# Nanobody design against an ABM domain-containing protein

Target, an ABM domain-containing protein from Mariluticola halotolerans: MMSNLRAAVATLFFALPSTGFAQDGTILVIASHPVIDYEQWRTVYDGFADEQRAGGVLEEEVLRDIENPNMVYVLHRFTDVAAANAYFASPVLQAGMKDAGVAGPPTIAIVRSAD

Starting nanobody, numbered sequentially like the target: QVQLVESGGGLVQAGDSLRLSCAASGRTLSDYAVGWFRQALGKEREFVAVINWIDDSTYYTDSVKGRFTISRDNAKNTVYLQMNSLKPEDTAVYYCARPMWRIVNIATDESLYYYWGQGTQVTVSS

The two are predicted to dock like this:
Amino acid sequence: MMSNLRAAVATLFFALPSTGFAQDGTILVIASHPVIDYEQWRTVYDGFADEQRAGGVLEEEVLRDIENPNMVYVLHRFTDVAAANAYFASPVLQAGMKDAGVAGPPTIAIVRSAD
Amino acid sequence: QVQLVESGGGLVQAGDSLRLSCAASGRTLSDYAVGWFRQALGKEREFVAVINWIDDSTYYTDSVKGRFTISRDNAKNTVYLQMNSLKPEDTAVYYCARPMWRIVNIATDESLYYYWGQGTQVTVSS
């Protein structure tokens, strides 16, 4: 996959200069939620790739719990929390998540890089 | 939709107590962090207190620790801010707020909050 190729490119990461600013960097939204059926959910999720890009999603990754493959962790990077709130408030996205078979309300962590 | 309504503000004297209430209509507050913020005239809005949804753990800005207590009553869908030993420096419009999502972070940054009440004035005279 695409995330593995990006991880391989990230090997060059340690050559990049550090900015060290207190207010720099993007935020990462870490969402976890159950799905009814992963393959069906993933098909619908993948269908939102253009909406994610247009909605300000800078990077995304889908992860699965190693013990429960119908528990997903979805990573979305945004410029800031306001951008994330605007994206997730979209009625089109909310309808899409319902159609995808999200089986429970997400639990969210909003984080920055420690560096 | 979610509407938050603050109440319980007023004019009191230094050393007095007040209890603010934050009531929600629509969806429940029990699955969400709820925060209190305040804005004094001519100042930026600042964090006061938060109660988390997971275990009702609480966090306070330093200037109110030991004087203010945040609590929740899920049966009434209401969050309270008990304010004891009030000082003139506590004079502000007090707002309650809730994030869009069930966030697990300690949410002290106001940008993490999506739904806001209208505010209630607290005035502490010396």
């Amino acid at each position: 996959m695409m995330s593995n190729l990006r991880a391989a490119v990230a090997t060059l990461f340690f050559a990049l200069p550090s900015t060290g600013f207190a207010q720099d960097g993007t935020i990462l939204v870490i969402a976890s939620h159950p799905v009814i059926d992963y393959e069906q959910w993933r098909t619908v999720y993948d269908g939102f790739a253009d909406e994610q890009r247009a909605g300000g999603v800078l990077e995304e990754e889908v992860l699965r719990d190693i013990e429960n493959p119908n528990m997903v962790y979805v990573l979305h990077r945004f410029t800031d929390v306001a951008a994330a709130n605007a994206y997730f408030a979209s009625p089109v996205l909310q309808a899409g998540m319902k159609d995808a078979g999200v089986a429970g309300p997400p639990t969210i962590a909003i984080v920055r890089s420690a560096d | 939709q979610v509407q938050l309504v603050e109440s319980g503000g007023g004019l009191v004297q230094a050393g007095d107590s007040l209890r603010l209430s934050c009531a929600a209509s629509g969806r429940t507050l029990s699955d969400y962090a709820v925060g209190w913020f305040r804005q004094a005239l001519g100042k930026e809005r600042e964090f006061v207190a938060v109660i988390n949804w997971i275990d009702d753990s609480t966090y306070y800005t330093d200037s109110v620790k030991g004087r203010f207590t945040i609590s929740r009553d899920n049966a009434k869908n209401t969050v309270y801010l008990q304010m004891n030993s009030l000082k003139p420096e506590d004079t502000a419009v007090y707002y309650c707020a809730r994030p869009m999502w069930r966030i697990v972070n300690i949410a002290t940054d106001e940008s993490l909050y999506y739904y806001w009440g209208q505010g209630t004035q607290v005035t502490v005279s010396s």

All structures and binding outcomes described here were computed, not measured.

Step 1. In terms of predicted binding, W101Y/S111I was an improvement over the starting design. In the nanobody's CDR3, W101 had packed against target F88 and I108. Y101 kept both, reached M97 and P106, and hydrogen-bonded to the F88 backbone. Binder S111 had only grazed target V81 and N85, whereas I111 packed against N85. Nearby, binder M100 traded N85 and F88 for Q94, R102 gained a backbone hydrogen bond with P106, and L112 lost I110. The credit could not be divided between the mutations, and both were carried forward.

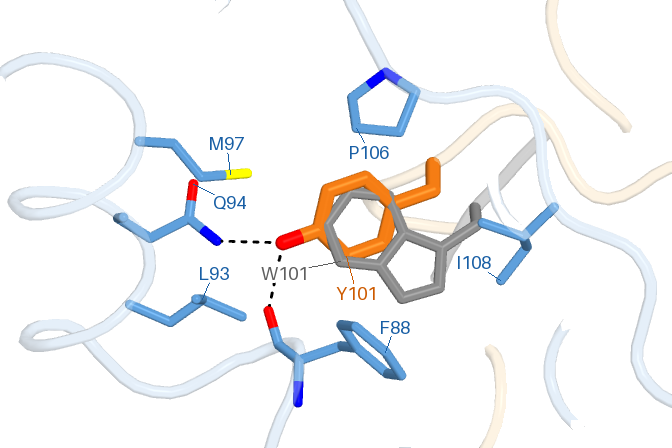
W101Y among target F88, M97, P106 and I108, with the old side chain gray, the new one orange and target residues blue. Throughout, dashed lines are the polar contacts of just the one model drawn; the discussion ignores those that don't recur across predictions.

Step 2. The predicted outcome for N105T, compared with the current lead, was a large gain. Binder N105 had rested on target A109 and I110 and hydrogen-bonded to the I110 backbone. Threonine kept that bond and the A109 contact, while binder L112 regained I110. A shorter polar side chain may have fitted more closely against this target strand. The mutation was kept.

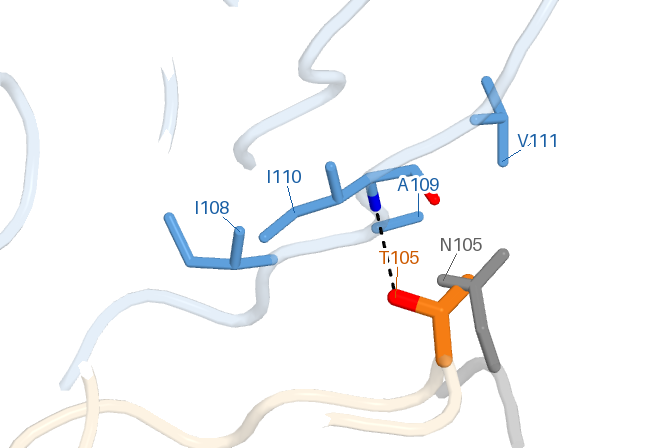
N105T beside target A109 and I110.

Step 3. Once I111A was in the sequence, expected affinity was much lower. In the current lead, binder I111 lay against N85, A86 and A89 on a target helix, and the alanine variant could not be placed with confidence. A methyl group probably covered too little of that surface, although the starting design had managed to dock with a small serine here.

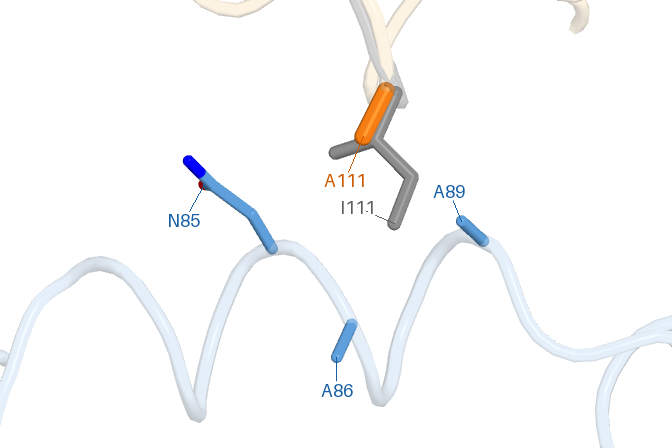
I111A overlaid on the earlier pose, near target N85, A86 and A89.

Step 4. The L112H variant was predicted to bind far worse than the current lead. Binder L112 had bridged target N85 on the helix and I110 on the strand. With histidine, no reliable binding mode emerged. A flat, polar ring may have been a poor replacement for leucine in this partly hydrophobic spot.

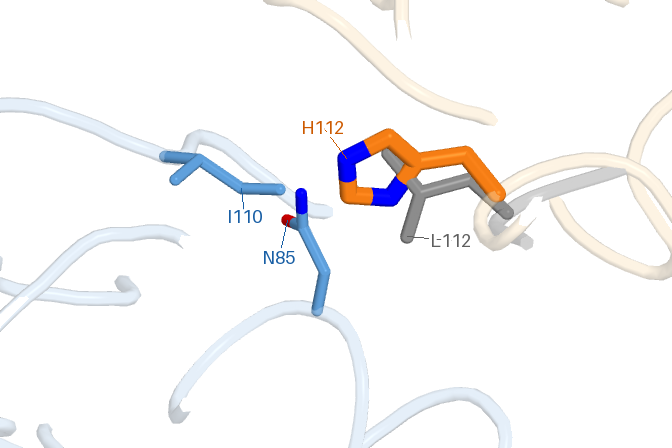
L112H overlaid on the earlier pose, near target N85 and I110.

Step 5. Under I103L/Y114L, modelled binding was much worse. Binder I103 had packed against target I108. The nanobody shifted, and L103 instead met V29, A84, N85 and I110, with a backbone hydrogen bond to N85. Binder Y114 had only brushed target Q94, and L114 held no lasting contact. Binder M100 also lost Q94, and L112 lost I110. The leucine's new contacts evidently did not compensate, but neither mutation was tested alone.

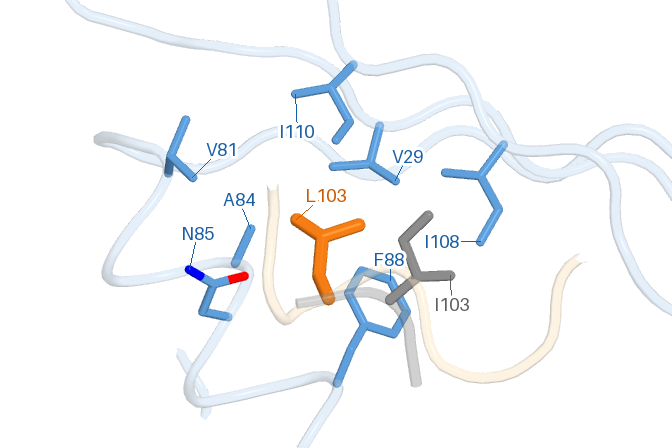
I103L near target V29, A84, N85, I108 and I110, with the old binder overlaid on the new pose.

Step 6. For predicted binding, Y101W was a long step backward from the current lead. Tryptophan retained tyrosine's hydrogen bond to the target F88 backbone and its packing with M97, P106 and I108, but exchanged packing on F88 for Q94. The larger ring may have sat less well, though so modest a contact change did not fully explain the loss. The result suggested that tyrosine had contributed to the gain in step 1.

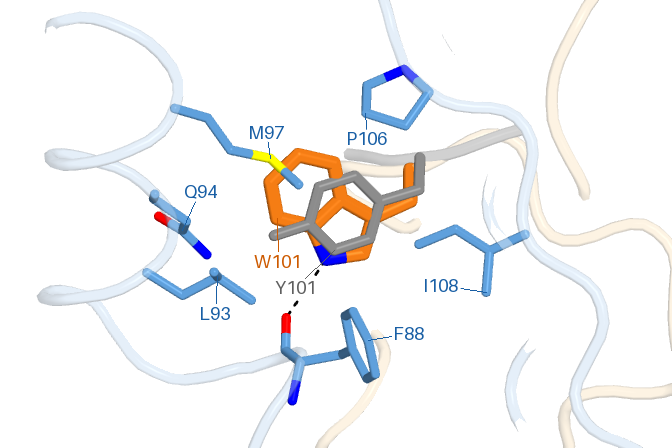
Y101W among target F88, Q94, M97, P106 and I108.

Step 7. Against the current lead, the computed outcome for R102T was a heavy loss. Binder R102 had packed along target P105 and T107, hydrogen-bonded to T107, and paired its backbone with those of P106 and I108. The threonine variant had no dependable pose. Threonine could in principle make the same backbone bonds, so arginine's long side chain and polar tip probably mattered.

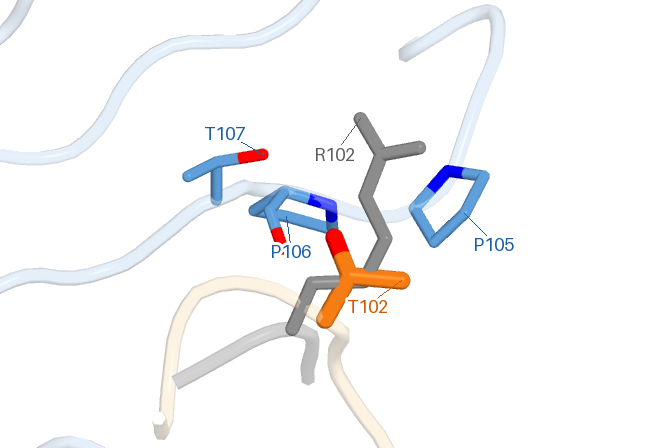
R102T overlaid on the earlier pose, near target P105, P106 and T107.

Step 8. With Y101F/I103S in place, predicted affinity was far lower. The mutations removed the binder hydroxyl able to bond to the target F88 backbone, along with the hydrophobic side chain at 103 that covered I108. The complex could no longer be modelled confidently. Either loss might have been responsible, so the hydroxyl's own value remained unsettled.

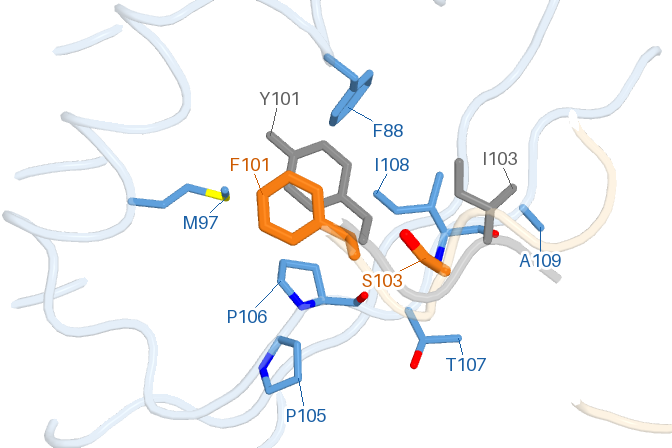
Y101F/I103S overlaid on the earlier pose, near target F88, M97, P106 and I108.

Step 9. The Y101R variant was expected to bind much less well than the current lead. Binder Y101 had sat among target F88, M97, P106 and I108, and arginine yielded no convincing pose. A flexible, positively charged side chain was probably ill suited to those nonpolar neighbors.

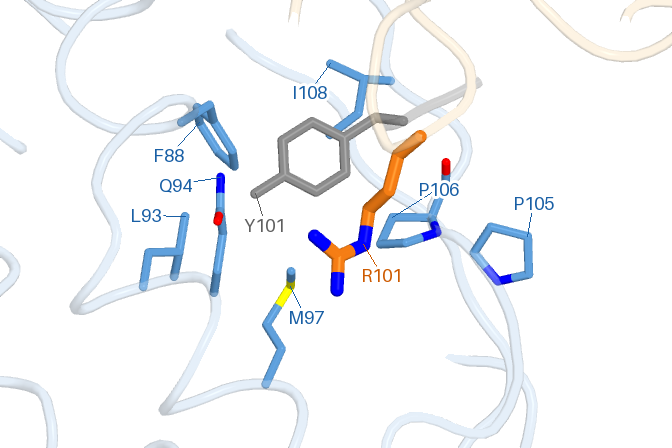
Y101R overlaid on the earlier pose, near target F88, M97, P106 and I108.

Step 10. Under R102N, predicted binding was far worse, and the nanobody's placement became uncertain. Asparagine offered hydrogen-bonding groups but lacked the long aliphatic stretch that binder R102 had laid along target P105 and T107. As with threonine, polarity alone appeared insufficient.

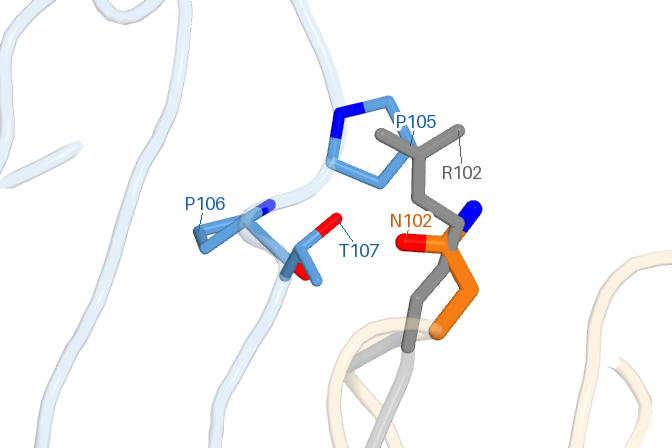
R102N overlaid on the earlier pose, near target P105, P106 and T107.

Step 11. In modelled binding, V104W/T105V was a major setback from the current lead. Binder V104 had paired its backbone with target I108 and packed against A109, next to the bond from T105 to the I110 backbone. The variant gave no trustworthy pose. Tryptophan may have crowded the strand, and valine had threonine's shape without its hydroxyl, but the two effects could not be separated.

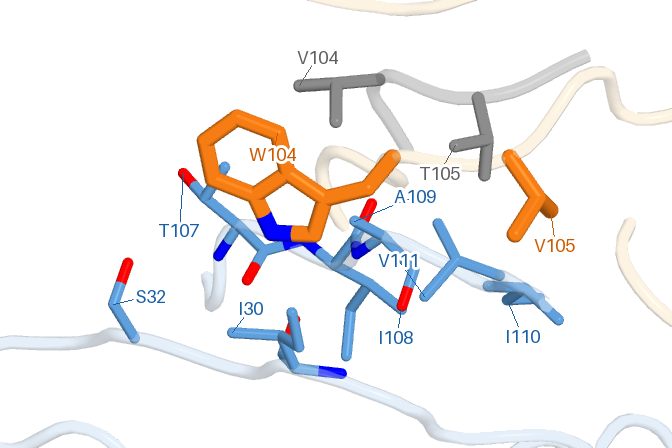
V104W/T105V overlaid on the earlier pose, along target T107, I108, A109 and I110.

Step 12. The predicted outcome for Y32L/R102W, relative to the current lead, was a large loss. Binder Y32, in CDR1, had made only glancing contact with target P105, while R102 had been closely engaged with P105 through I108. No binding mode was reliably found. The other substitutions at 102 made the rigid tryptophan the likelier cause, though Y32L could not be cleared.

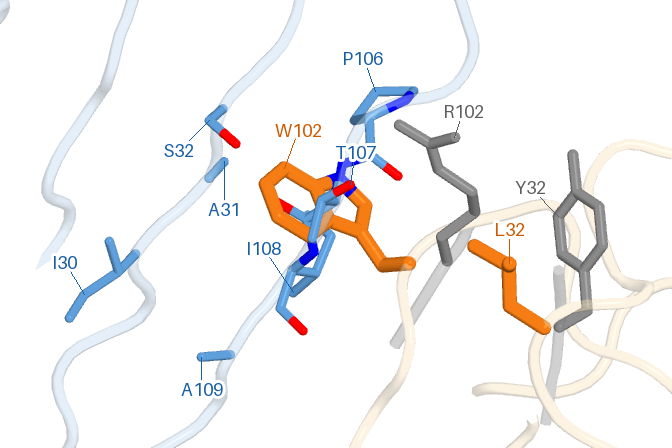
Y32L/R102W overlaid on the earlier pose, near target P106, T107 and I108.

Step 13. Once T105F was introduced, computed affinity was much lower, and the pose was left unresolved. Phenylalanine could not reproduce the side-chain hydrogen bond from binder T105 to the target I110 backbone, and its ring may have been too bulky beside A109. Both asparagine and threonine had supplied that bond from a much smaller side chain.

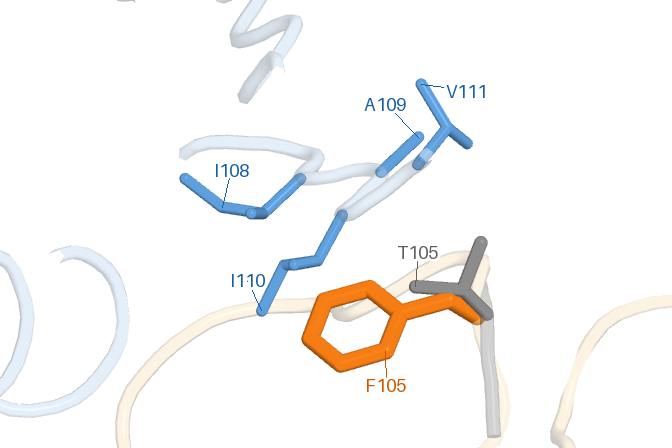
T105F overlaid on the earlier pose, beside target A109 and I110.

Step 14. The Y101E variant was predicted to bind far more weakly than the current lead, and it could not be docked with confidence. Glutamate removed the binder ring that had packed against target F88, M97, P106 and I108, and brought a negative charge. Since arginine had also fared badly, the site appeared to favor a neutral aromatic over either charge.

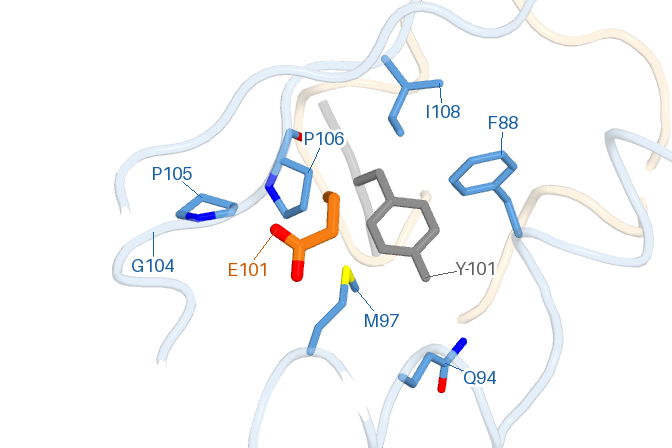
Y101E overlaid on the earlier pose, near target F88, M97, P106 and I108.

Step 15. Under Y114T, predicted binding was better than in the current lead. Binder Y114 had scarcely reached target Q94, and threonine made no persistent contact, but binder D109 gained packing against target N85. Removing the ring may have let CDR3 settle differently, although the contacts did not establish why. Leucine at 114 had also lost touch with the target in step 5, where I103L obscured its effect. Y114T was kept.

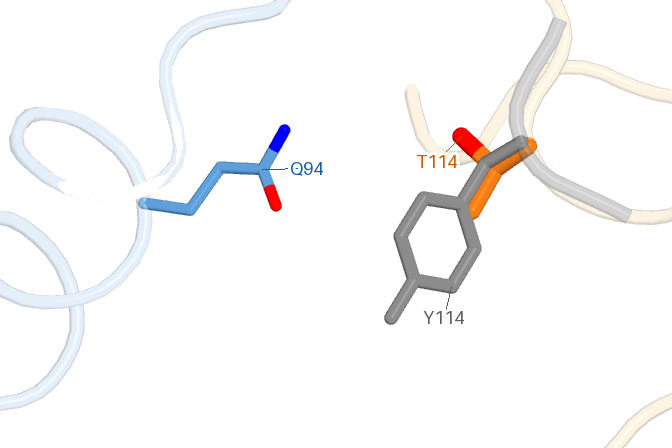
Y114T near target Q94.

The best design combined W101Y/N105T/S111I/Y114T. It had a confidently modelled interface and was predicted to bind far better than the starting nanobody.

Final sequence: QVQLVESGGGLVQAGDSLRLSCAASGRTLSDYAVGWFRQALGKEREFVAVINWIDDSTYYTDSVKGRFTISRDNAKNTVYLQMNSLKPEDTAVYYCARPMYRIVTIATDEILYTYWGQGTQVTVSS

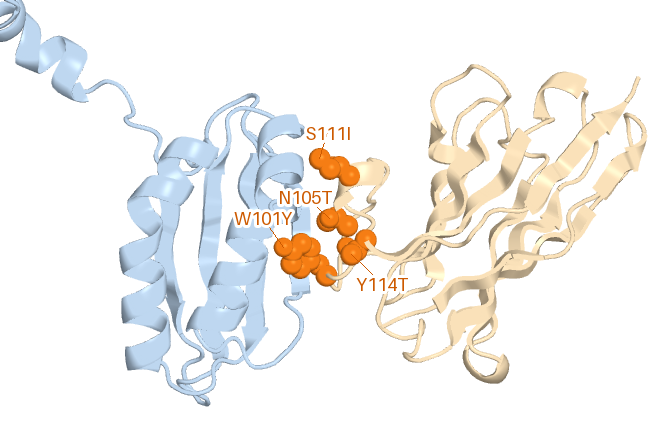
The whole final complex, with the target pale blue, the binder pale orange and side chains that differ from the start as orange spheres.

The predictions favored a CDR3 that ran along target P105 to I110 while also covering the helical surface around N85, F88 and A89. Binder position 101 did best as tyrosine, packed among target F88, M97, P106 and I108 and bonded to the F88 backbone. Binder 102 favored the long, polar arginine against P105 and T107, and 105 favored a small hydrogen-bonding residue, threonine over asparagine, facing the I110 backbone. Backbone bonds from binder 102 and 104 held the loop to the strand. Binder I103 and V104 supplied compact hydrophobic contacts with I108 and A109, though each was only changed alongside another residue.

On the helical side, the models favored branched aliphatic residues at binder 111 and 112, which joined binder D109 around target N85, while binder M100 rested on Q94. Position 114 needed no direct contact and did better as threonine than tyrosine. The predictions argued against charge or tryptophan at 101, short side chains at 102, a bulky aromatic at 105, alanine at 111 and histidine at 112.